The target was an Asp23/Gls24 family envelope stress response protein from Bacillota.

Target sequence: MALFKRVPSDGQKGKVSYNSGIVSGIISLAVSEIEGVELLQGKKRGLKLYFEKEGIYADISVKVDYGYNVPEVAFKIQQSVKHNVEAMTEYKVAKVDVYVVGVEFLDHAVEQ

Starting minibinder sequence: GEELEKEFEELIKEFQAAMSDKTQKALKKMVKEFREIARNVEDPEETEEMIKQLIKILKNFLELKKKKQ

Backbone model:
Amino acid sequence: MALFKRVPSDGQKGKVSYNSGIVSGIISLAVSEIEGVELLQGKKRGLKLYFEKEGIYADISVKVDYGYNVPEVAFKIQQSVKHNVEAMTEYKVAKVDVYVVGVEFLDHAVEQ
Amino acid sequence: GEELEKEFEELIKEFQAAMSDKTQKALKKMVKEFREIARNVEDPEETEEMIKQLIKILKNFLELKKKKQ
Repeated sequence: MALFKRVPSDGQKGKVSYNSGIVSGIISLAVSEIEGVELLQGKKRGLKLYFEKEGIYADISVKVDYGYNVPEVAFKIQQSVKHNVEAMTEYKVAKVDVYVVGVEFLDHAVEQ
Repeated sequence: GEELEKEFEELIKEFQAAMSDKTQKALKKMVKEFREIARNVEDPEETEEMIKQLIKILKNFLELKKKKQ
């Protein structure tokens, strides 16, 4: 298990943060390659991850650029996230929920 | 140690040359978060594993870029 080196039985929060950071990083990179969509700004980037026995549940909040087909972009996100997370980690992805919080003219100059 | 850091630095340069500004900014955020986590991890082996995972991620995305684009 490449992402878990010696998993202590007593609530090791540091290792949970590391694995969440890995998966969040993969998701952020995957979404950044999709045209017409941006993750939310801020510390969490609109990502909520739940690590369960059957796999990861991912809640991904995005803004979609004006003129893009929202259902189509959401589907591309779901496919890309599942593919990349499963290819790069030992985790399975149980579900990817995409939440479109707005449709607007996105500034291609990224904040931060 | 130093061999991994050198490999990581070279991959970052290659990634920045190949990827969009949007993806480069996403990479910078990911690296910043990992550096913060690494400061809280006192085990050198865990730090080394984090760097190896980052290298794996970067290589995978570079391969996808070459194949698709």

All structures and binding outcomes described here were computed, and none was measured.

The first mutant changed binder leucine 54 to alanine, which the model indicated would weaken the interface. Leu54, in helix 3, had no steady contact with the target, yet the mutant could not be placed reliably. The leucine may instead have supported the binder's own fold.

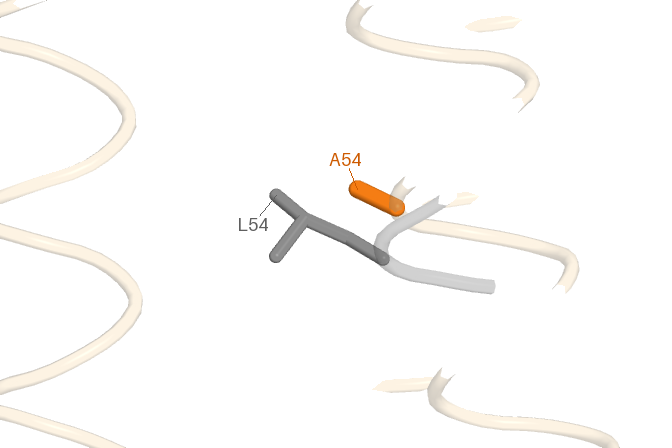
Leucine 54 to alanine, with the old side chain gray and the new one orange; target residues, blue in close-ups, are too distant to appear here. Each close-up shows one of several predicted models, with close polar atoms joined by dashes; the text goes by what most predictions agree on, which may be fewer bonds.

When phenylalanine 61 to methionine was introduced into the parent sequence, still the starting design, predicted binding declined. From helix 3, Phe61 lay against target Leu29, Ala30, Asn84 and Met88, whereas methionine reached only Leu29 and Met88. The broad ring probably covered this largely nonpolar patch better than a slender, flexible chain.

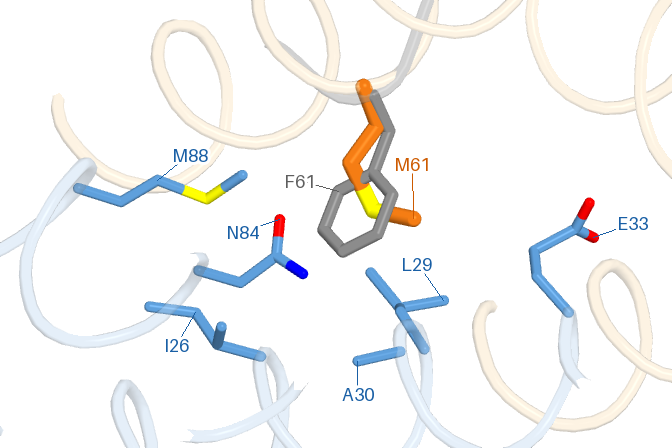
Phenylalanine 61 to methionine, with target Ile26, Leu29, Ala30, Glu33, Asn84 and Met88.

Carrying serine 20 to tyrosine, the modelled complex appeared far less stable than that of the parent sequence. Ser20 sat in a binder loop and only grazed target Glu33, and the mutant had no dependable binding position. So slight a contact did not explain the loss, although the loop may have lacked room for a ring.

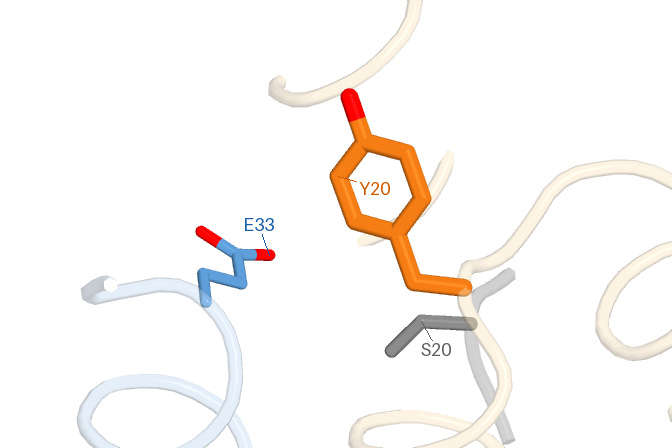
Serine 20 to tyrosine, beside target Glu33.

The next mutant combined lysine 22 to asparagine with isoleucine 57 to arginine, and the computed verdict was strongly destabilizing. Lys22, in helix 2, had rested on target Ser32 and hydrogen-bonded to the backbone of target Ile34 and Val37. Ile57, in helix 3, had met target Ile22, Ile26 and Met88. No reliable complex emerged. Asparagine may have been too short to reach the backbone, and arginine may have put a charge in a nonpolar patch, but the effects were not separated.

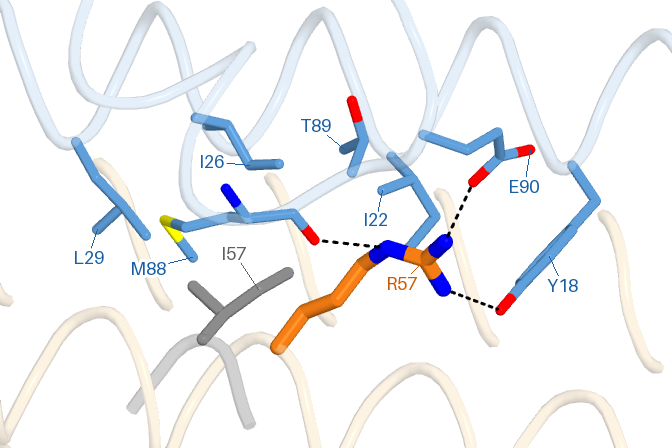
Isoleucine 57 to arginine, with target residues including Ile22, Ile26, Leu29 and Met88.

The mutant with lysine 29 to glutamate and isoleucine 57 to phenylalanine showed reduced predicted binding. In helix 2, binder Lys29 had only brushed target Gly42 and Arg45, while glutamate settled against the oppositely charged Arg45. Phe57 kept target Ile26 and Met88 but traded Ile22 for Leu29. The binder shifted: its Ile37 gained target Ser17, but its Thr23, Asn60 and Phe61 lost packing against target Glu33, Met88 and Ala30, respectively. The bulkier ring may have displaced it, though either mutation could have contributed.

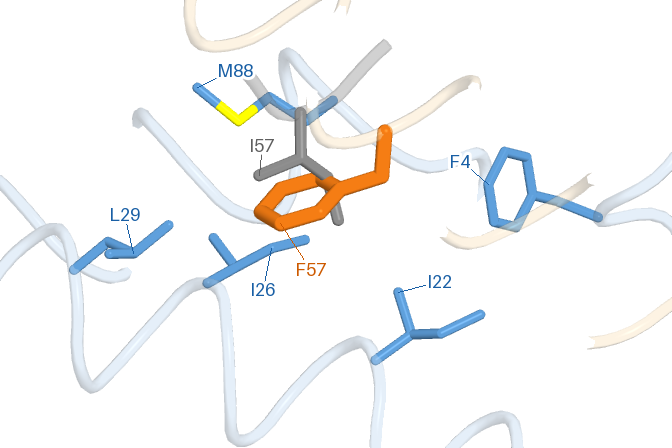
Isoleucine 57 to phenylalanine, with target Phe4, Ile22, Ile26, Leu29 and Met88.

For glutamate 49 to lysine, the prediction was, in short, likely no change. Both side chains, on helix 3, made only glancing contact with target Tyr18, suggesting that charge mattered little at this edge of the interface.

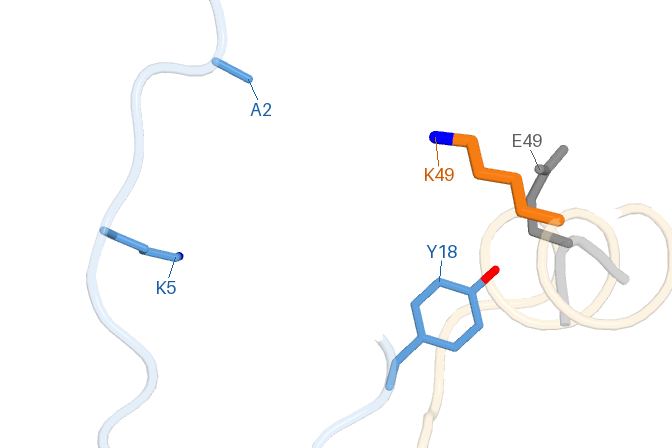
Glutamate 49 to lysine, with target Ala2, Lys5 and Tyr18.

The model indicated that glutamate 49 to glutamine left binding about the same. The marginal contact with target Tyr18 became a hydrogen bond from the binder backbone, without evident benefit. The starting design remained the parent sequence.

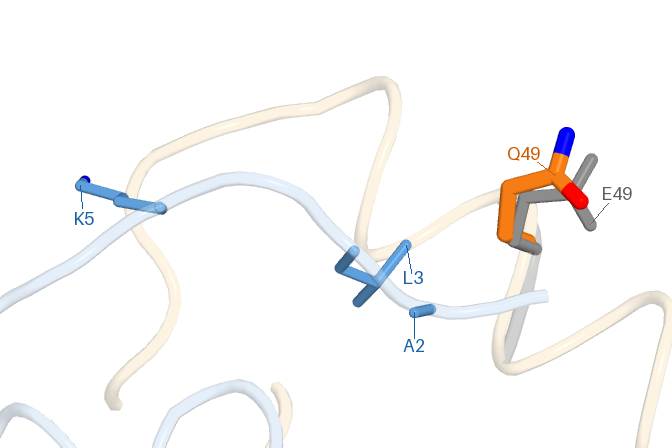
Glutamate 49 to glutamine, with target Ala2, Leu3 and Lys5.

When leucine 64 to glutamine was introduced, predicted binding improved. Leu64, in helix 3, had scarcely reached target Asn84, whereas glutamine hydrogen-bonded to it. Binder Gln53 also gained a hydrogen bond to the backbone of target Met88. An amide, able to both donate and accept hydrogen bonds, probably suited the polar asparagine better than a hydrocarbon did. This mutant became the parent sequence.

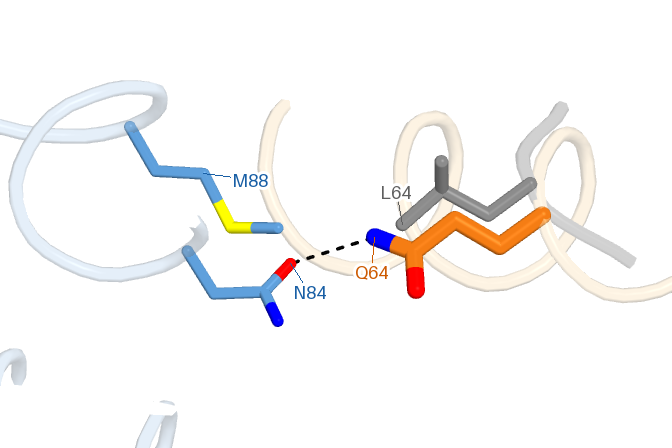
Leucine 64 to glutamine, with target Asn84 and Met88.

Carrying methionine 30 to tryptophan and isoleucine 57 to glutamine, the computed complex appeared much less stable. Met30, in helix 2, had covered target Gly25 and Leu29, and Ile57 had engaged target Ile22, Ile26 and Met88. The mutant could not be positioned with confidence. Excess bulk at binder position 30, polarity at 57, or both may have spoiled the close nonpolar fit.

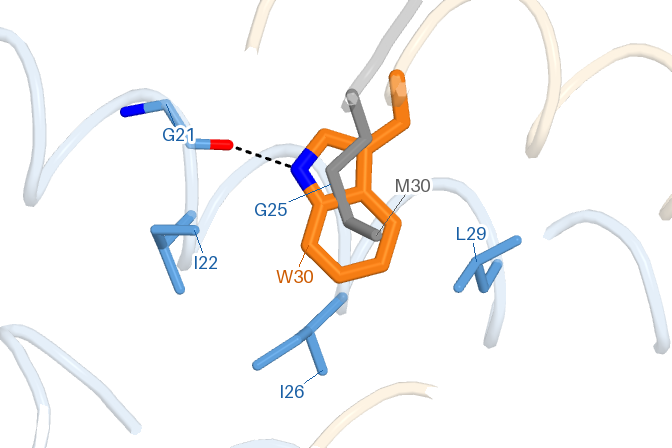
Methionine 30 to tryptophan, with target Gly21, Ile22, Gly25, Ile26 and Leu29.

Methionine 30 to alanine was next paired with isoleucine 37 to aspartate, and the predicted effect was strongly destabilizing. Binder Ala30 gave up target Gly25 and Leu29 and only skimmed Arg45. Ile37, also in helix 2, had leaned on target Ser17 and Tyr18, while aspartate hardly touched Ser17 and Gly21. Binder Phe61 gained target Ile26, but Phe34 lost target Tyr18 and Gln53 lost its bond to target Met88. Both mutations removed nonpolar surface from helix 2, a plausible cause of the decline.

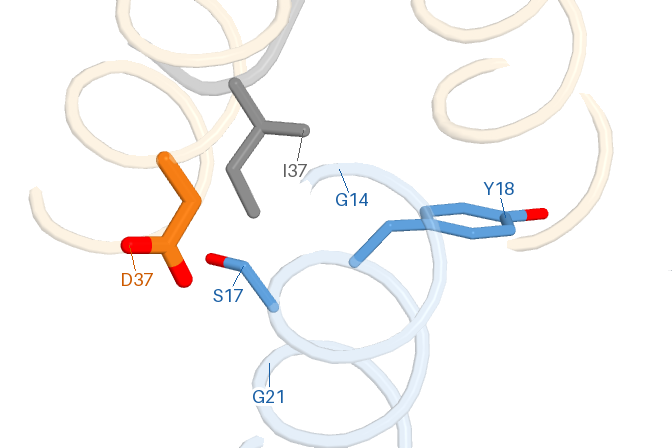
Isoleucine 37 to aspartate, with target Gly14, Ser17, Tyr18 and Gly21.

The isoleucine 57 to valine mutant showed essentially unchanged predicted binding and was not kept. Valine, one carbon smaller, retained target Ile26 and Met88 but no longer reached Ile22. A compact, branched, nonpolar side chain appeared sufficient here.

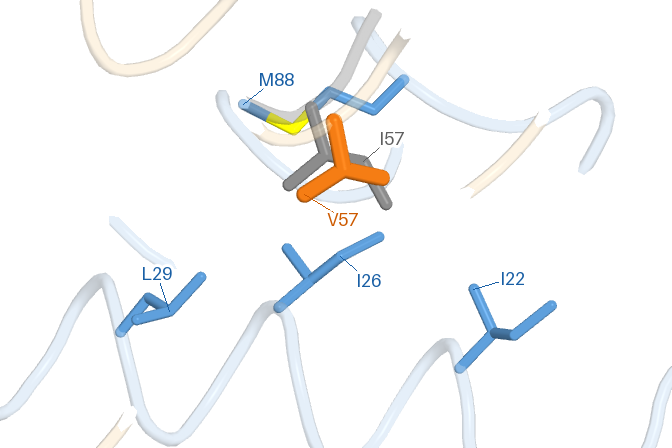
Isoleucine 57 to valine, with target Ile22, Ile26, Leu29 and Met88.

For leucine 27 to alanine, the prediction came down to likely better binding. This helix 2 position made only faint contact with target Leu29 before and after. Elsewhere, binder Phe61 gained target Ile26, while Phe15 and Ile57 lost packing against target Leu29 and Ile22, respectively. These contacts did not clearly explain the gain, though a smaller residue may have let the helices settle differently. Ala27 joined Gln64 in the parent sequence.

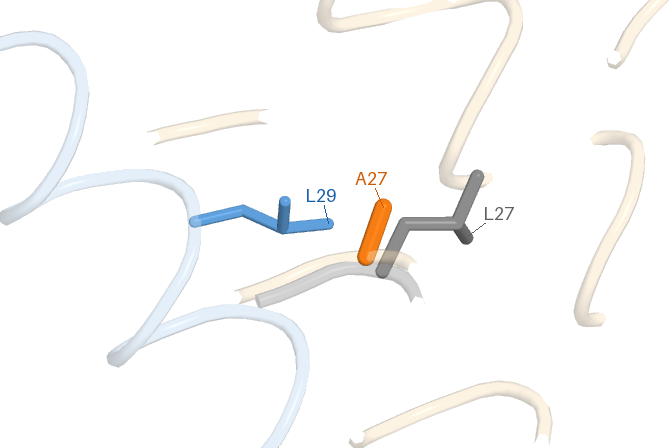
Leucine 27 to alanine, beside target Leu29.

According to the model, phenylalanine 15 to leucine together with phenylalanine 34 to valine greatly weakened the interface. In helix 1, position 15 lost its slight contact with target Leu29. In helix 2, Phe34 had spanned target Tyr18, Gly21 and Ile22, and valine kept only Tyr18. Binder Ala26, Met30 and Met50 made new contacts with target Leu29, Ile22 and Tyr18, respectively. However, binder Lys22 and Gln53 lost hydrogen bonds to the target backbone at Ser32 and Met88, and Gln53 left target Ile22. This wider rearrangement may have been responsible, and neither mutation could be singled out.

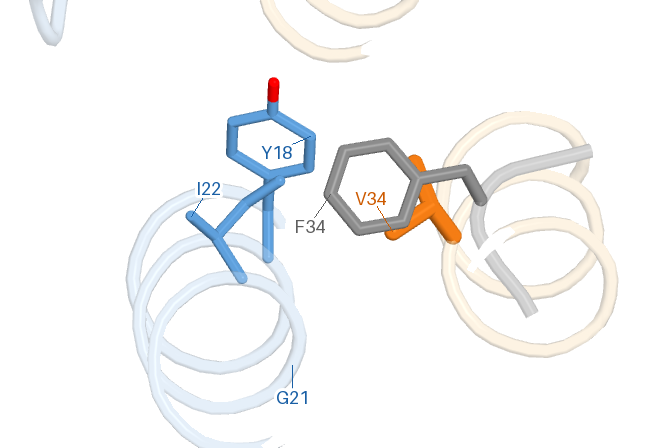
Phenylalanine 34 to valine, with target Tyr18, Gly21 and Ile22.

When lysine 29 to threonine was introduced, predicted binding held steady. In this parent sequence, binder Lys29 lay against target Arg45, bringing like charges together. Threonine barely reached the arginine, and binder Lys22 gained a salt bridge with target Glu38. The more favorable charge interactions may have been offset by lost packing, and the mutation was not retained.

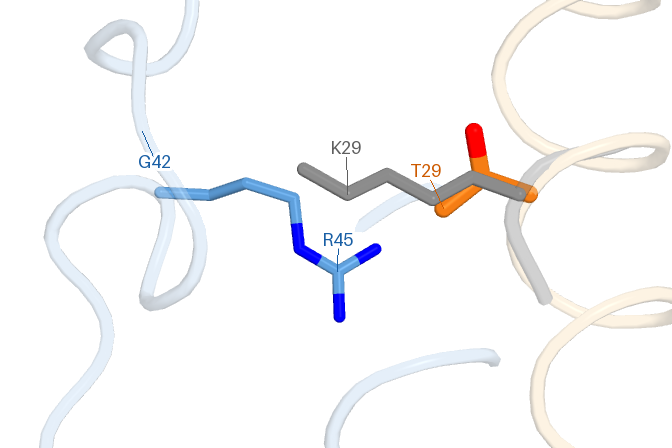
Lysine 29 to threonine, with target Gly42 and Arg45.

Carrying phenylalanine 34 to serine and lysine 56 to tyrosine, the modelled complex appeared more stable. Serine surrendered the ring's packing and only grazed target Ile22. In helix 3, Tyr56 lay against target Met88 as lysine had, but hydrogen-bonded to the backbone of target Ala87 instead of Met88. Binder Ala26 gained target Leu29, and Ile57 regained target Ile22. A ring can pack well on methionine, and the smaller residue at 34 may have allowed a closer approach, but neither mutation was tested alone. Both entered the parent sequence.

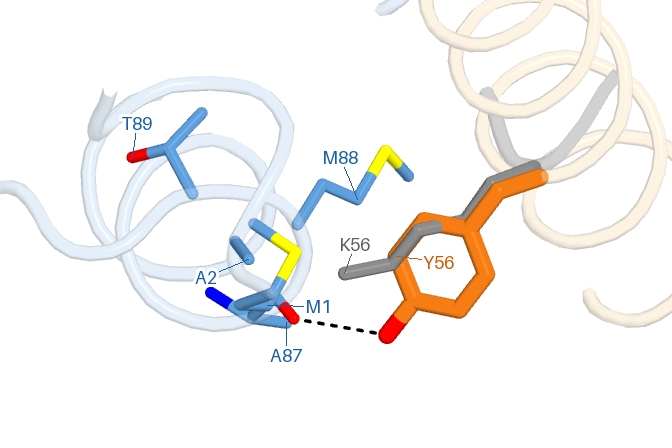
Lysine 56 to tyrosine, with target Met1, Ala2, Ala87, Met88 and Thr89.

Isoleucine 37 to methionine was then combined with leucine 54 to alanine, and the computed verdict was strongly destabilizing. Met37 preserved the contact with target Tyr18, position 54 lost a marginal one with target Ile22, and binder Lys65 lost its salt bridge with target Glu33. Ala54 had also been unfavorable alone, consistent with a structural role for leucine, although Met37 could have added to the loss.

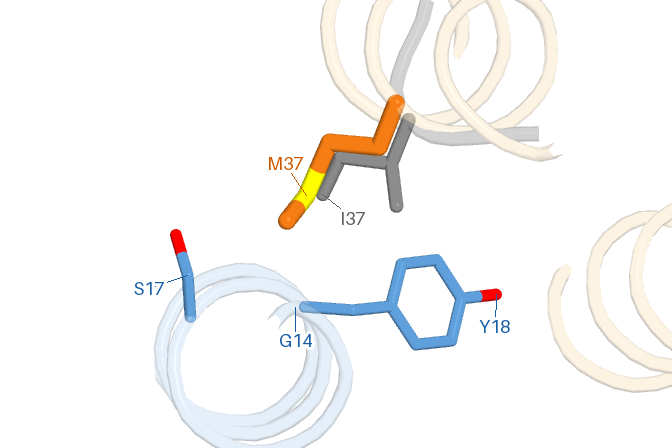
Isoleucine 37 to methionine, with target Gly14, Ser17 and Tyr18.

For methionine 50 to isoleucine with asparagine 60 to alanine, the prediction was, in brief, likely worse binding. These helix 3 positions kept their respective target partners, Tyr18 and Met88. Target Glu33, however, lost both its packing with binder Met19 and its salt bridge with binder Lys65, suggesting an indirect effect of one or both mutations.

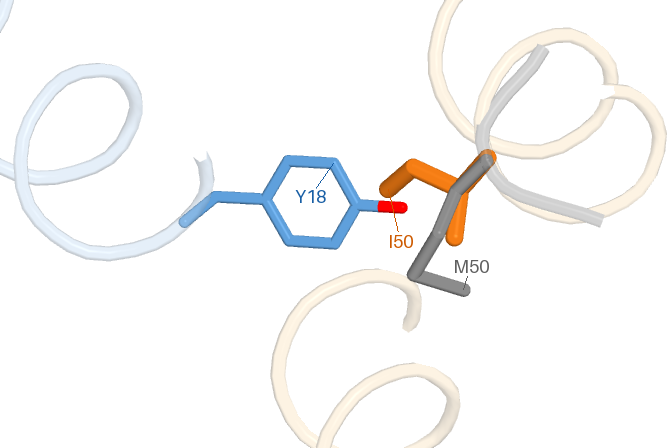
Methionine 50 to isoleucine, beside target Tyr18.

The best design carried leucine 27 to alanine, phenylalanine 34 to serine, lysine 56 to tyrosine and leucine 64 to glutamine. Its interface was modelled with confidence, and its predicted binding was far better than that of the starting design.

Final sequence: GEELEKEFEELIKEFQAAMSDKTQKAAKKMVKESREIARNVEDPEETEEMIKQLIYILKNFLEQKKKKQ

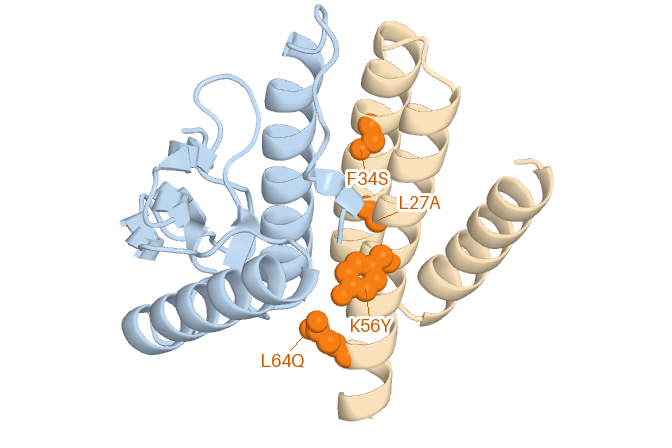
The final complex, with the target pale blue, the binder pale orange and the side chains that differ from the start as orange spheres.

Overall, the predictions favored a nonpolar binder face over target Ile22, Ile26, Leu29 and Met88, built from phenylalanine at 61, isoleucine or valine at 57 and methionine at 30. Beside it, binder Ile37 and Met50 covered target Tyr18. Polar contacts bordered this face: binder Lys22 bonded to the target backbone, Thr23 and Lys65 engaged target Glu33, and an amide at 64 paired with target Asn84. The predictions also favored alanine at 27 and the combination of Ser34 with Tyr56, and they tolerated changes of charge at 49 and threonine at 29. They disfavored alanine at 54, tyrosine at 20 and methionine at 61. On the less certain evidence of double mutants, they also disfavored charged, polar or bulky residues at 57, large size changes at 30, asparagine at 22 and aspartate at 37.